Mutations in a minibinder against a Gly-Xaa-Xaa repeat protein

The target was a Gly-Xaa-Xaa repeat protein from the Bacillus cereus group.

Target sequence: MSHYNDSQNKFSKPCFPSSAGRIPNTPSIPVTKAQLRTFRAIIIDLTKIIPKLFANPSPQNIEDLIDTLNLLSKFICSLDATSSLKAQGLAIIKNLITILKNPTFVASAVFIELQNLINYLLSITKLFRIDPCTLQELLKLIAALQTALVNSASFIQGPTGPSFPIATIVVTNNIQQTVLQFNNFIFSTAINVNNIIFNGTDTVTVINGGIYVISVSISTTAPGCAPLGVGISINGAVATDNFSSNLIGDSLSFTTIETLAAGANISVQSTLNEITIPATGNTNIRLTVFRIA

Starting binder sequence: MTKEERKKLKEEELEEVWRQMLELFKEFIKQALKENGGKPERIGGHLHFKLSKEDNDKFMARLMELEDRYAEIQAMQ

Structure prediction before any mutation:
């Protein structure tokens, strides 16, 4: 085994690039059983509070969220983690509480900050020094929290449509290509273009900041023993997300949700090994990007 | 219908397809959590939702149907 890392970086970084993997992070954040119980309870409470809040932003529902966020702040302060990592989470919570105390409930701002919070919770969870079974359980809880937030997206729409400009694009390719590790996949065609720019080769750029669904589907011809990985690169950052398959003729598909700033760039990269996409006469890679908030 | 009314109706139809895409994504997440075959793993800063091959193929087919309908409506004059 080489080992998986949260940074599948170029060799110029001190960490050597890793294959896909799930080995424990070292160094990592030690957590007690009491801290884990508290963390689980907070995630479960957020999952219950969020749908109620967006359906009815009453003073009681707002206060319930603020109370849970204050418990989360205390939890973050209790971690044996760097002050920089703690400060990131505390800043998100402070901003969210400030938004929630506005006399008018600003649903889109609350939604965006809750997405930032979910991303933060996920990032710290993978740093906990915990066994793989406990990690998987926490990831399921965070995914349920994410689902609760996405299900609330319809409450931020106005009576005549969404309160934000719709944005969508589909880029596809039907020509054979071979993509070296950390190189971008090429797309030949763009359809459904609305408020997202395709540069004609490998990159789409969102015009407005917001929360986007990114879905990738590719065909591979990777035989045998070597894992193949595909990931999303945002703003030129080396892609660190990996899907893998060793099956001949298999399709690699995954869907993510991202908070993107205006002008953010999206591309798709090979992350583990060289990958060849065959020319089948049909689409061999499809990237869909659409805004949900 | 005037041209302005046709454009407004076209925009309303595109918004309806967008709503269906959002609802499809909500169903995707729910199914991924239910199956245990979906793995809500994070690598880097991204939450990945995976389905079994069969259910992922259904999701992608439905997504492609909605995207094709969007393209047809968008191309209308």
């Amino acid at each position: 085994m080489s080992h998986y890392n949260d940074s599948q970086n170029k060799f110029s970084k001190p960490c050597f690039p890793s294959s896909a993997g799930r080995i424990p992070n070292t160094p990592s954040i030690p957590v007690t059983k009491a801290q884990l119980r508290t963390f689980r309870a907070i995630i479960i409470d957020l999952t219950k509070i969020i749908p109620k809040l967006f359906a009815n932003p009453s003073p009681q529902n707002i206060e319930d969220l603020i109370d849970t966020l204050n418990l989360l702040s205390k939890f973050i302060c209790s971690l044996d983690a760097t002050s920089s990592l703690k400060a990131q989470g505390l800043a998100i919570i402070k901003n969210l509480i400030t938004i929630l105390k506005n006399p008018t409930f600003v649903a889109s701002a609350v939604f965006i900050e809750l997405q930032n919070l979910i991303n933060y919770l996920l990032s710290i969870t993978k740093l906990f020094r915990i066994d793989p079974c406990t990690l998987q359980e926490l990831l399921k809880l965070i995914a349920a929290l994410q689902t609760a937030l996405v299900n609330s997206a319809s409450f931020i729409q106005g009576p005549t449509g969404p309160s934000f400009p719709i944005a969508t694009i589909v880029v596809t390719n039907n020509i054979q290509q071979t993509v070296l590790q950390f190189n971008n996949f090429i797309f030949s065609t763009a359809i459904n273009v609305n408020n997202i720019i395709f540069n004609g080769t490998d990159t789409v750029t969102v015009i407005n900041g917001g929360i986007y669904v990114i879905s990738v589907s590719i065909s591979t011809t990777a035989p045998g023993c070597a894992p193949l990985g595909v990931g999303i690169s945002i703003n030129g950052a080396v892609a660190t997300d990996n899907f893998s398959s060793n099956l001949i003729g298999d399709s690699l598909s995954f869907t993510t949700i991202e908070t993107l700033a205006a002008g953010a760039n999206i591309s798709v990269q090979s992350t583990l090994n060289e990958i060849t996409i065959p020319a089948t006469g049909n689409t061999n890679i499809r990237l869909t990007v659409f805004r949900i908030a | 219908m005037t041209k302005e009314e046709r454009k407004k109706l076209k925009e309303e139809e595109l918004e309806e397809v967008w709503r269906q895409m959002l609802e499809l994504f909500k169903e995707f997440i729910k199914q991924a959590l239910k199956e245990n075959g979906g793995k809500p793993e994070r690598i880097g800063g991204h939450l990945h939702f995976k389905l079994s091959k069969e259910d992922n193929d259904k999701f992608m087919a439905r997504l492609m149907e909605l995207e094709d309908r969007y393209a047809e409506i968008q191309a209308m004059q």

All structures were predicted, and each effect reflects a computed assessment of the interface rather than a measurement.

The first step introduced I43R and L47M into the binder's two strands, and was predicted to improve binding. I43 had rested against target N242, whereas the arginine formed a salt bridge with target D241. M47 kept the leucine's contacts with target L122 and Q146 and added a backbone hydrogen bond to T256. Either the charge pair or a better seated strand could have accounted for the gain. Both mutations were carried forward as the baseline.

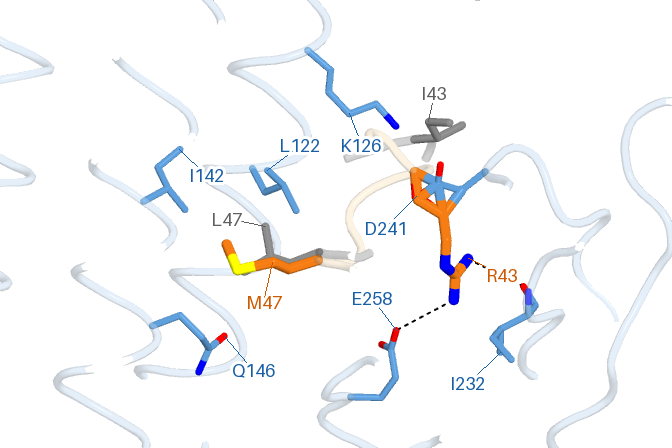
I43R and L47M near target L122, K126, I142, Q146, D241 and E258, with old side chains in gray, new ones in orange and target residues in blue. Only one of the repeated predictions is pictured each time, with dashes for its possible hydrogen bonds; the text goes by what most predictions agree on, which may be fewer bonds.

E15Q and F25K, both in the binder's first helix, were predicted to destabilize the complex greatly. Q15 still touched target I166 and also reached P162. F25 had occupied a mostly hydrophobic patch of target V213, T255, I257 and I292, while the lysine met only V213 and F290. The binder shifted, and the backbone bond from its M47 to target T256 disappeared. Placing a charge among nonpolar side chains seemed the likelier cause, although E15Q could not be excluded. Neither mutation was kept.

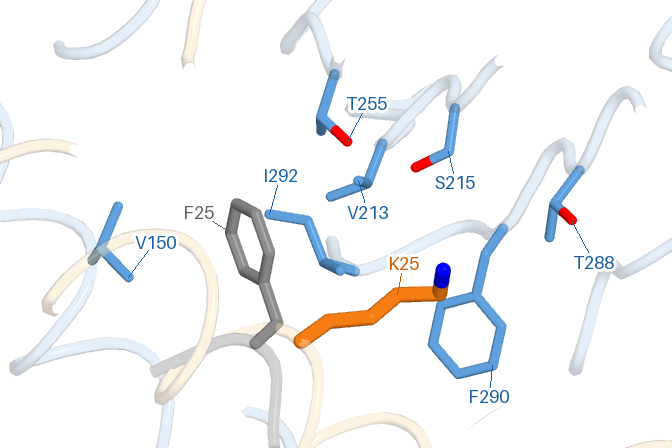
F25K among target V150, V213, T255, F290 and I292.

Next came L63I in the binder's second helix, which was predicted to impair binding severely. The leucine had leaned on target T288, but the isoleucine found no lasting partner, and binder Y70 lost contact with target T168. Isoleucine is the same size as leucine but branches closer to the backbone, so shape and reach probably mattered here, beyond hydrophobicity alone. L63 stayed.

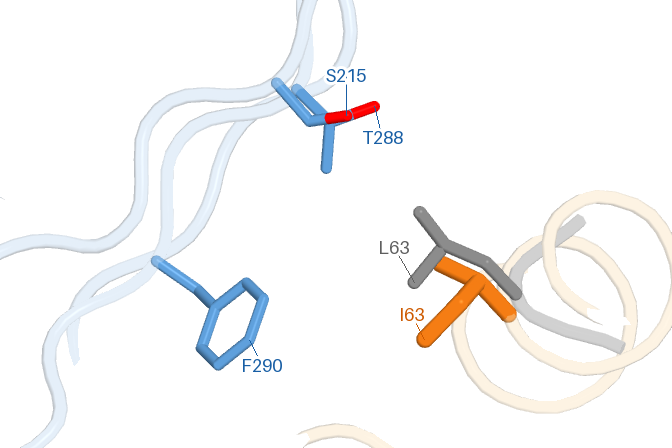
L63I beside target S215, T288 and F290.

Pairing P40R in a binder loop with F59P in the second helix was predicted to destabilize the complex sharply. In the baseline, P40 had no consistent target contact, and F59 only grazed target S215 and T255. The variant could not be placed reliably on the target, leaving its contacts unknown. Proline lacks the amide hydrogen that a helix uses for its backbone bonds, so F59P may have damaged the fold, though removing P40 could also have loosened the loop. The pair was dropped.

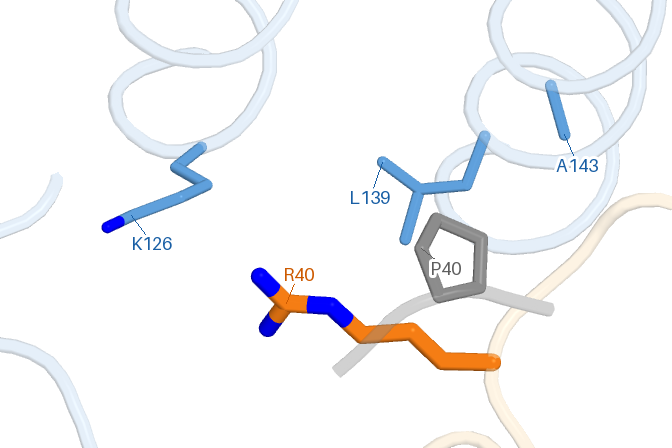
P40R with target K126, L139 and A143, the variant superimposed on the earlier design's pose.

The mutation W18T, in the binder's first helix, was predicted to impair binding. The tryptophan had spread across target Q157, P162, F164 and I166 and made a hydrogen bond to the backbone of R291. Threonine touched only target F290. The binder moved, gaining contacts through R43 and H48 while its E15, F25 and L63 parted from target I166, I257 and T288, respectively. A small side chain apparently could not replace the broad indole ring, and W18 was retained.

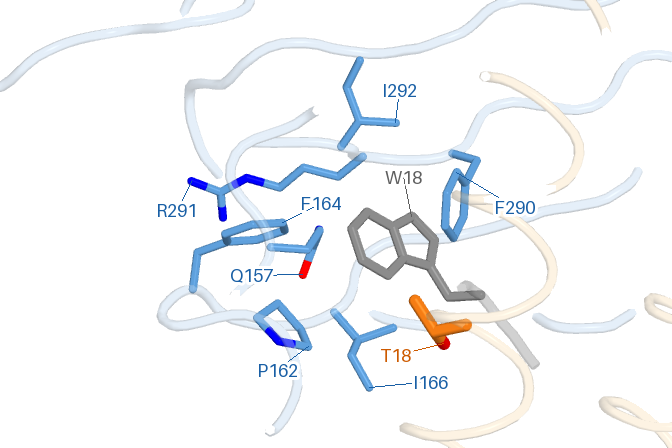
W18T amid target Q157, P162, F164, I166, F290 and R291.

R43F in the binder's first strand and E67D in its second helix were together predicted to impair binding by a wide margin. Phenylalanine could not reproduce the salt bridge to target D241. Aspartate shortened a side chain that had lain against target V170 and T288, hydrogen bonded to T288 and paired with R286. No trustworthy arrangement of the complex emerged, so disruption at either site remained conjecture. The baseline stood.

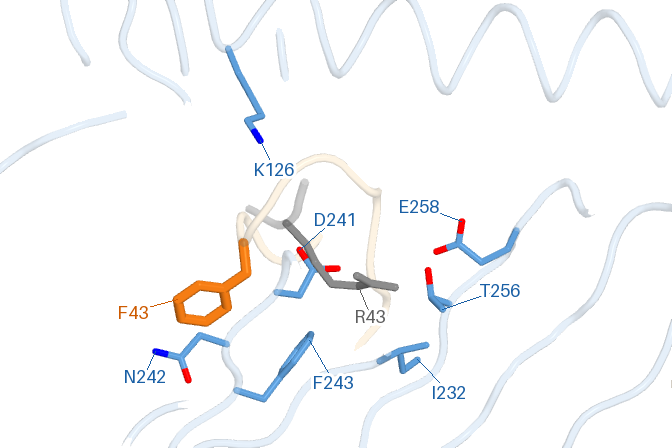
R43F near target D241, N242, F243, T256 and E258.

The following step placed one mutation in each binder helix, E15D and Y70H, and was predicted to destabilize the complex. Where E15 had pressed against target I166, the shorter aspartate merely brushed it and P162. Y70 had contacted target T168 and N192 and hydrogen bonded to N194, and histidine kept only N192. Reduced reach at either position may have outweighed new contacts made by binder L22 and R43. Both mutations were discarded.

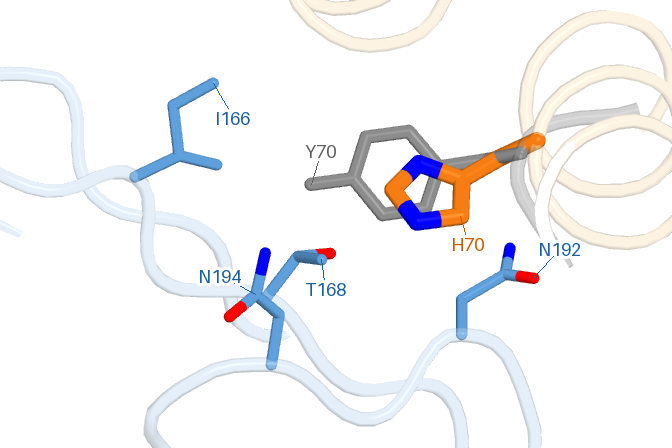
Y70H alongside target I166, T168, N192 and N194.

On its own, binder E67F was predicted to stabilize the complex. The glutamate's salt bridge with target R286 and hydrogen bonds with T288 and N192 gave way to a ring lying against I166, T168 and F290. As the binder repositioned, its L51 gained a backbone hydrogen bond to target S253, while its W18 lost the bond to target R291. An acidic group pays a price for shedding water beside a partly nonpolar surface, and the glutamate's polar bonds may not have repaid it. F67 entered the baseline.

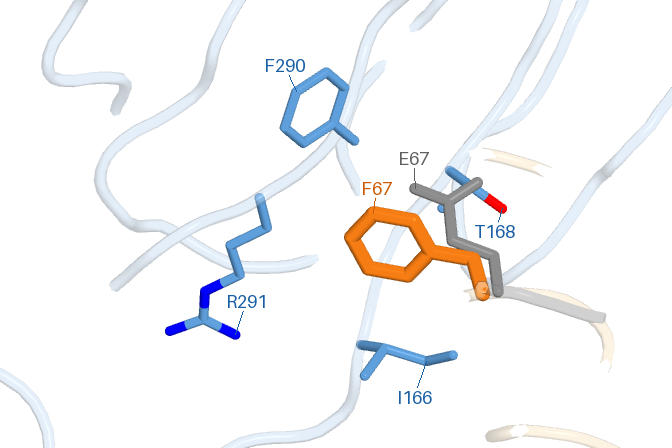
E67F with target I166, T168, F290 and R291, the old binder overlaid on the new pose.

With K39M in a binder loop and K53Q in the second helix, predicted binding was essentially unchanged. K39 had lacked a stable partner, whereas methionine reached target Q136, L139 and K140. K53 had stretched along target S217, I218, S219 and S251 and hydrogen bonded to the backbone of T283. Glutamine engaged only S251, and binder D57 lost its hydrogen bond to target S217. A gain in the loop may have offset a loss in the helix, but the mutations were not tested separately. Neither was adopted.

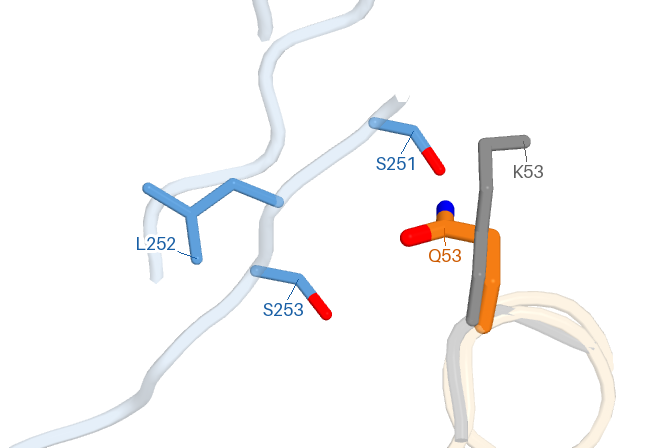
K53Q with target S251, L252 and S253, the old binder overlaid on the new pose.

Binder F67Q was predicted to leave the complex about as stable as the baseline. The ring's contacts with target I166, T168 and F290 were replaced by contacts with V170 and N192 and hydrogen bonds to N192, R286 and T288. The pose shifted, bringing binder W18, M21 and L22 against target F290. Glutamine thus sat much as the original glutamate had, yet fared like phenylalanine. This suggested that the earlier gain owed more to removing the negative charge than to adding a ring. The baseline kept F67.

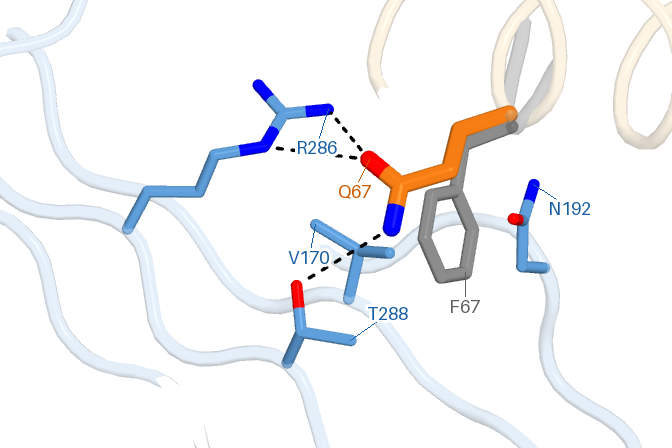
F67Q with target V170, N192, R286 and T288, the old binder superimposed on the new pose.

M47E and F49Y, in the binder's second strand, had no appreciable effect on predicted binding. M47 had contributed a backbone hydrogen bond to target T256, and the glutamate only skimmed A143, Q146, T255 and T256. Y49 preserved both the phenylalanine's main-chain pairing with target T255 and its contacts with T255 and I257. Keeping that pairing and an aromatic ring may have been enough to hold the strand. The baseline was left as it was.

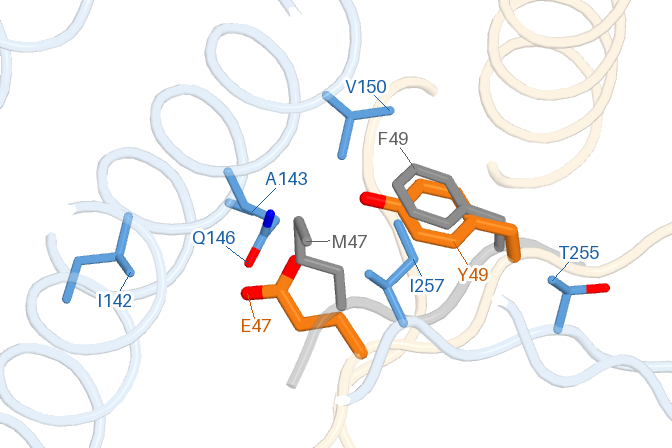
M47E and F49Y with target I142, A143, Q146, V150, T255 and I257, the old binder overlaid on the new pose.

A step combining L33I in the binder's first helix with R42Q in its first strand was predicted to improve binding. Neither original residue had engaged the target consistently in the baseline. I33 lightly touched target A143 and T147, while Q42 settled against L122, K126 and L139. Binder H48 also gained contact with target S244, and binder K50 a hydrogen bond to target S245. Removing a positive charge near target K126 plausibly let the strand approach, though L33I may have contributed too. Both mutations joined the baseline.

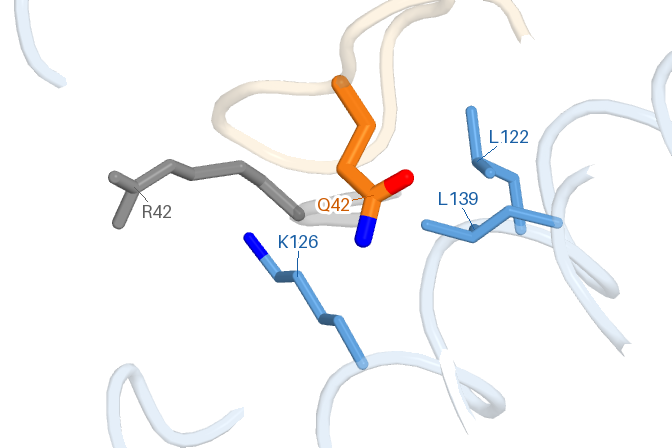
R42Q with target L122, K126 and L139, the old binder superimposed on the new pose.

K30E, a charge reversal in the binder's first helix, was predicted to destabilize the complex. Neither side chain made persistent contact with the target, so direct contacts did not explain the result. Elsewhere, binder K26, H46 and H48 lost touch with target V150, F243 and S244, respectively, which hinted at an indirect effect. K30 was kept.

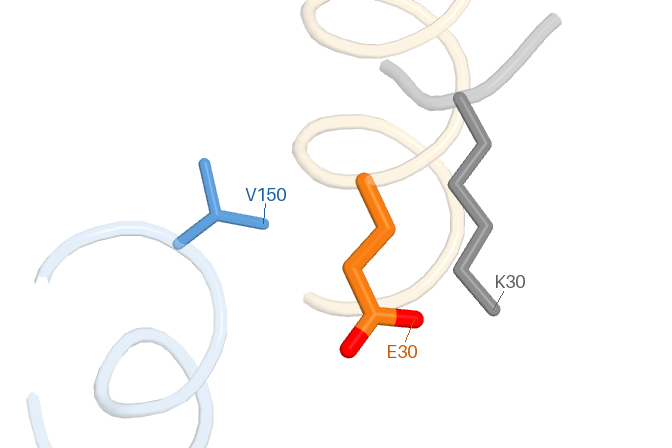
K30E shown with target V150.

F25Y and K53A, one in each binder helix, were predicted to impair binding markedly. Y25 retained the phenylalanine's contacts with target V150, V213, I257 and F290 and added I292, but brought a hydroxyl into nonpolar surroundings. A53 gave up all of the lysine's contacts, including the hydrogen bond to target T283, and binder K50 lost its bond to target S245. Burying the hydroxyl, truncating the lysine or both could have been responsible. Neither mutation was carried forward.

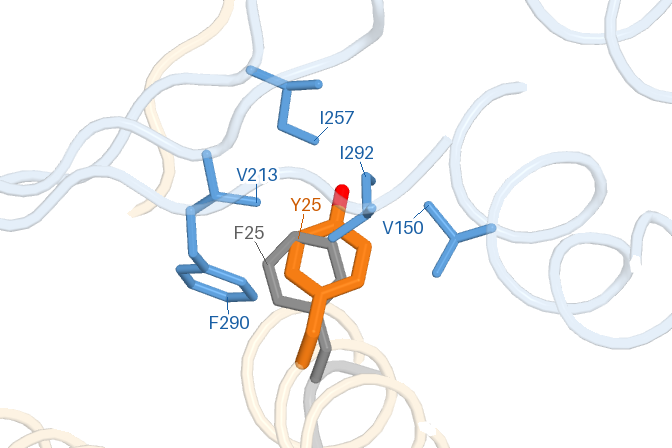
F25Y among target V150, V213, I257, F290 and I292.

The best design carried L33I, R42Q, I43R, L47M and E67F. Its interface was modelled with confidence, and it was predicted to bind far better than the starting binder.

Final binder sequence: MTKEERKKLKEEELEEVWRQMLELFKEFIKQAIKENGGKPEQRGGHMHFKLSKEDNDKFMARLMELFDRYAEIQAMQ

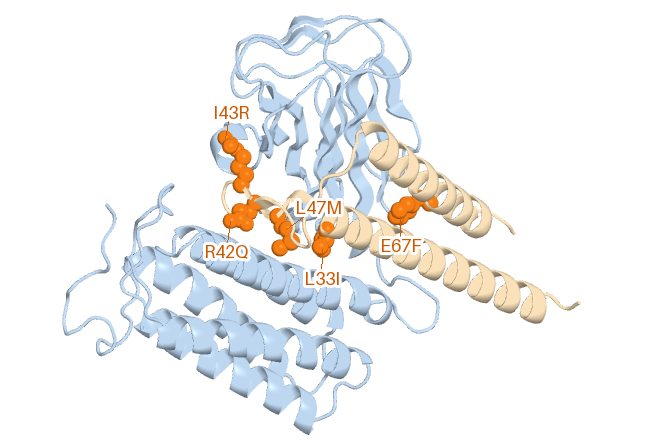
The whole final complex, with the target in pale blue, the binder in pale orange and side chains that differ from the start as orange spheres.

Against this target, the predictions favored a large aromatic at binder position 18, over target P162 and F164, and phenylalanine at 25, against target V150, V213, I257 and F290. In the second helix they favored leucine at 63 and an uncharged residue, phenylalanine or glutamine, at 67. The binder's second strand paired with the target backbone at T255 and accepted either phenylalanine or tyrosine at 49. On evidence from paired mutations only, they also favored glutamine at binder position 42, arginine at 43, a long polar side chain at 53 and tyrosine at 70. They disfavored threonine at 18, isoleucine at 63 and glutamate at 30 or 67, and, less certainly, a charge or hydroxyl at 25 and proline within the second helix.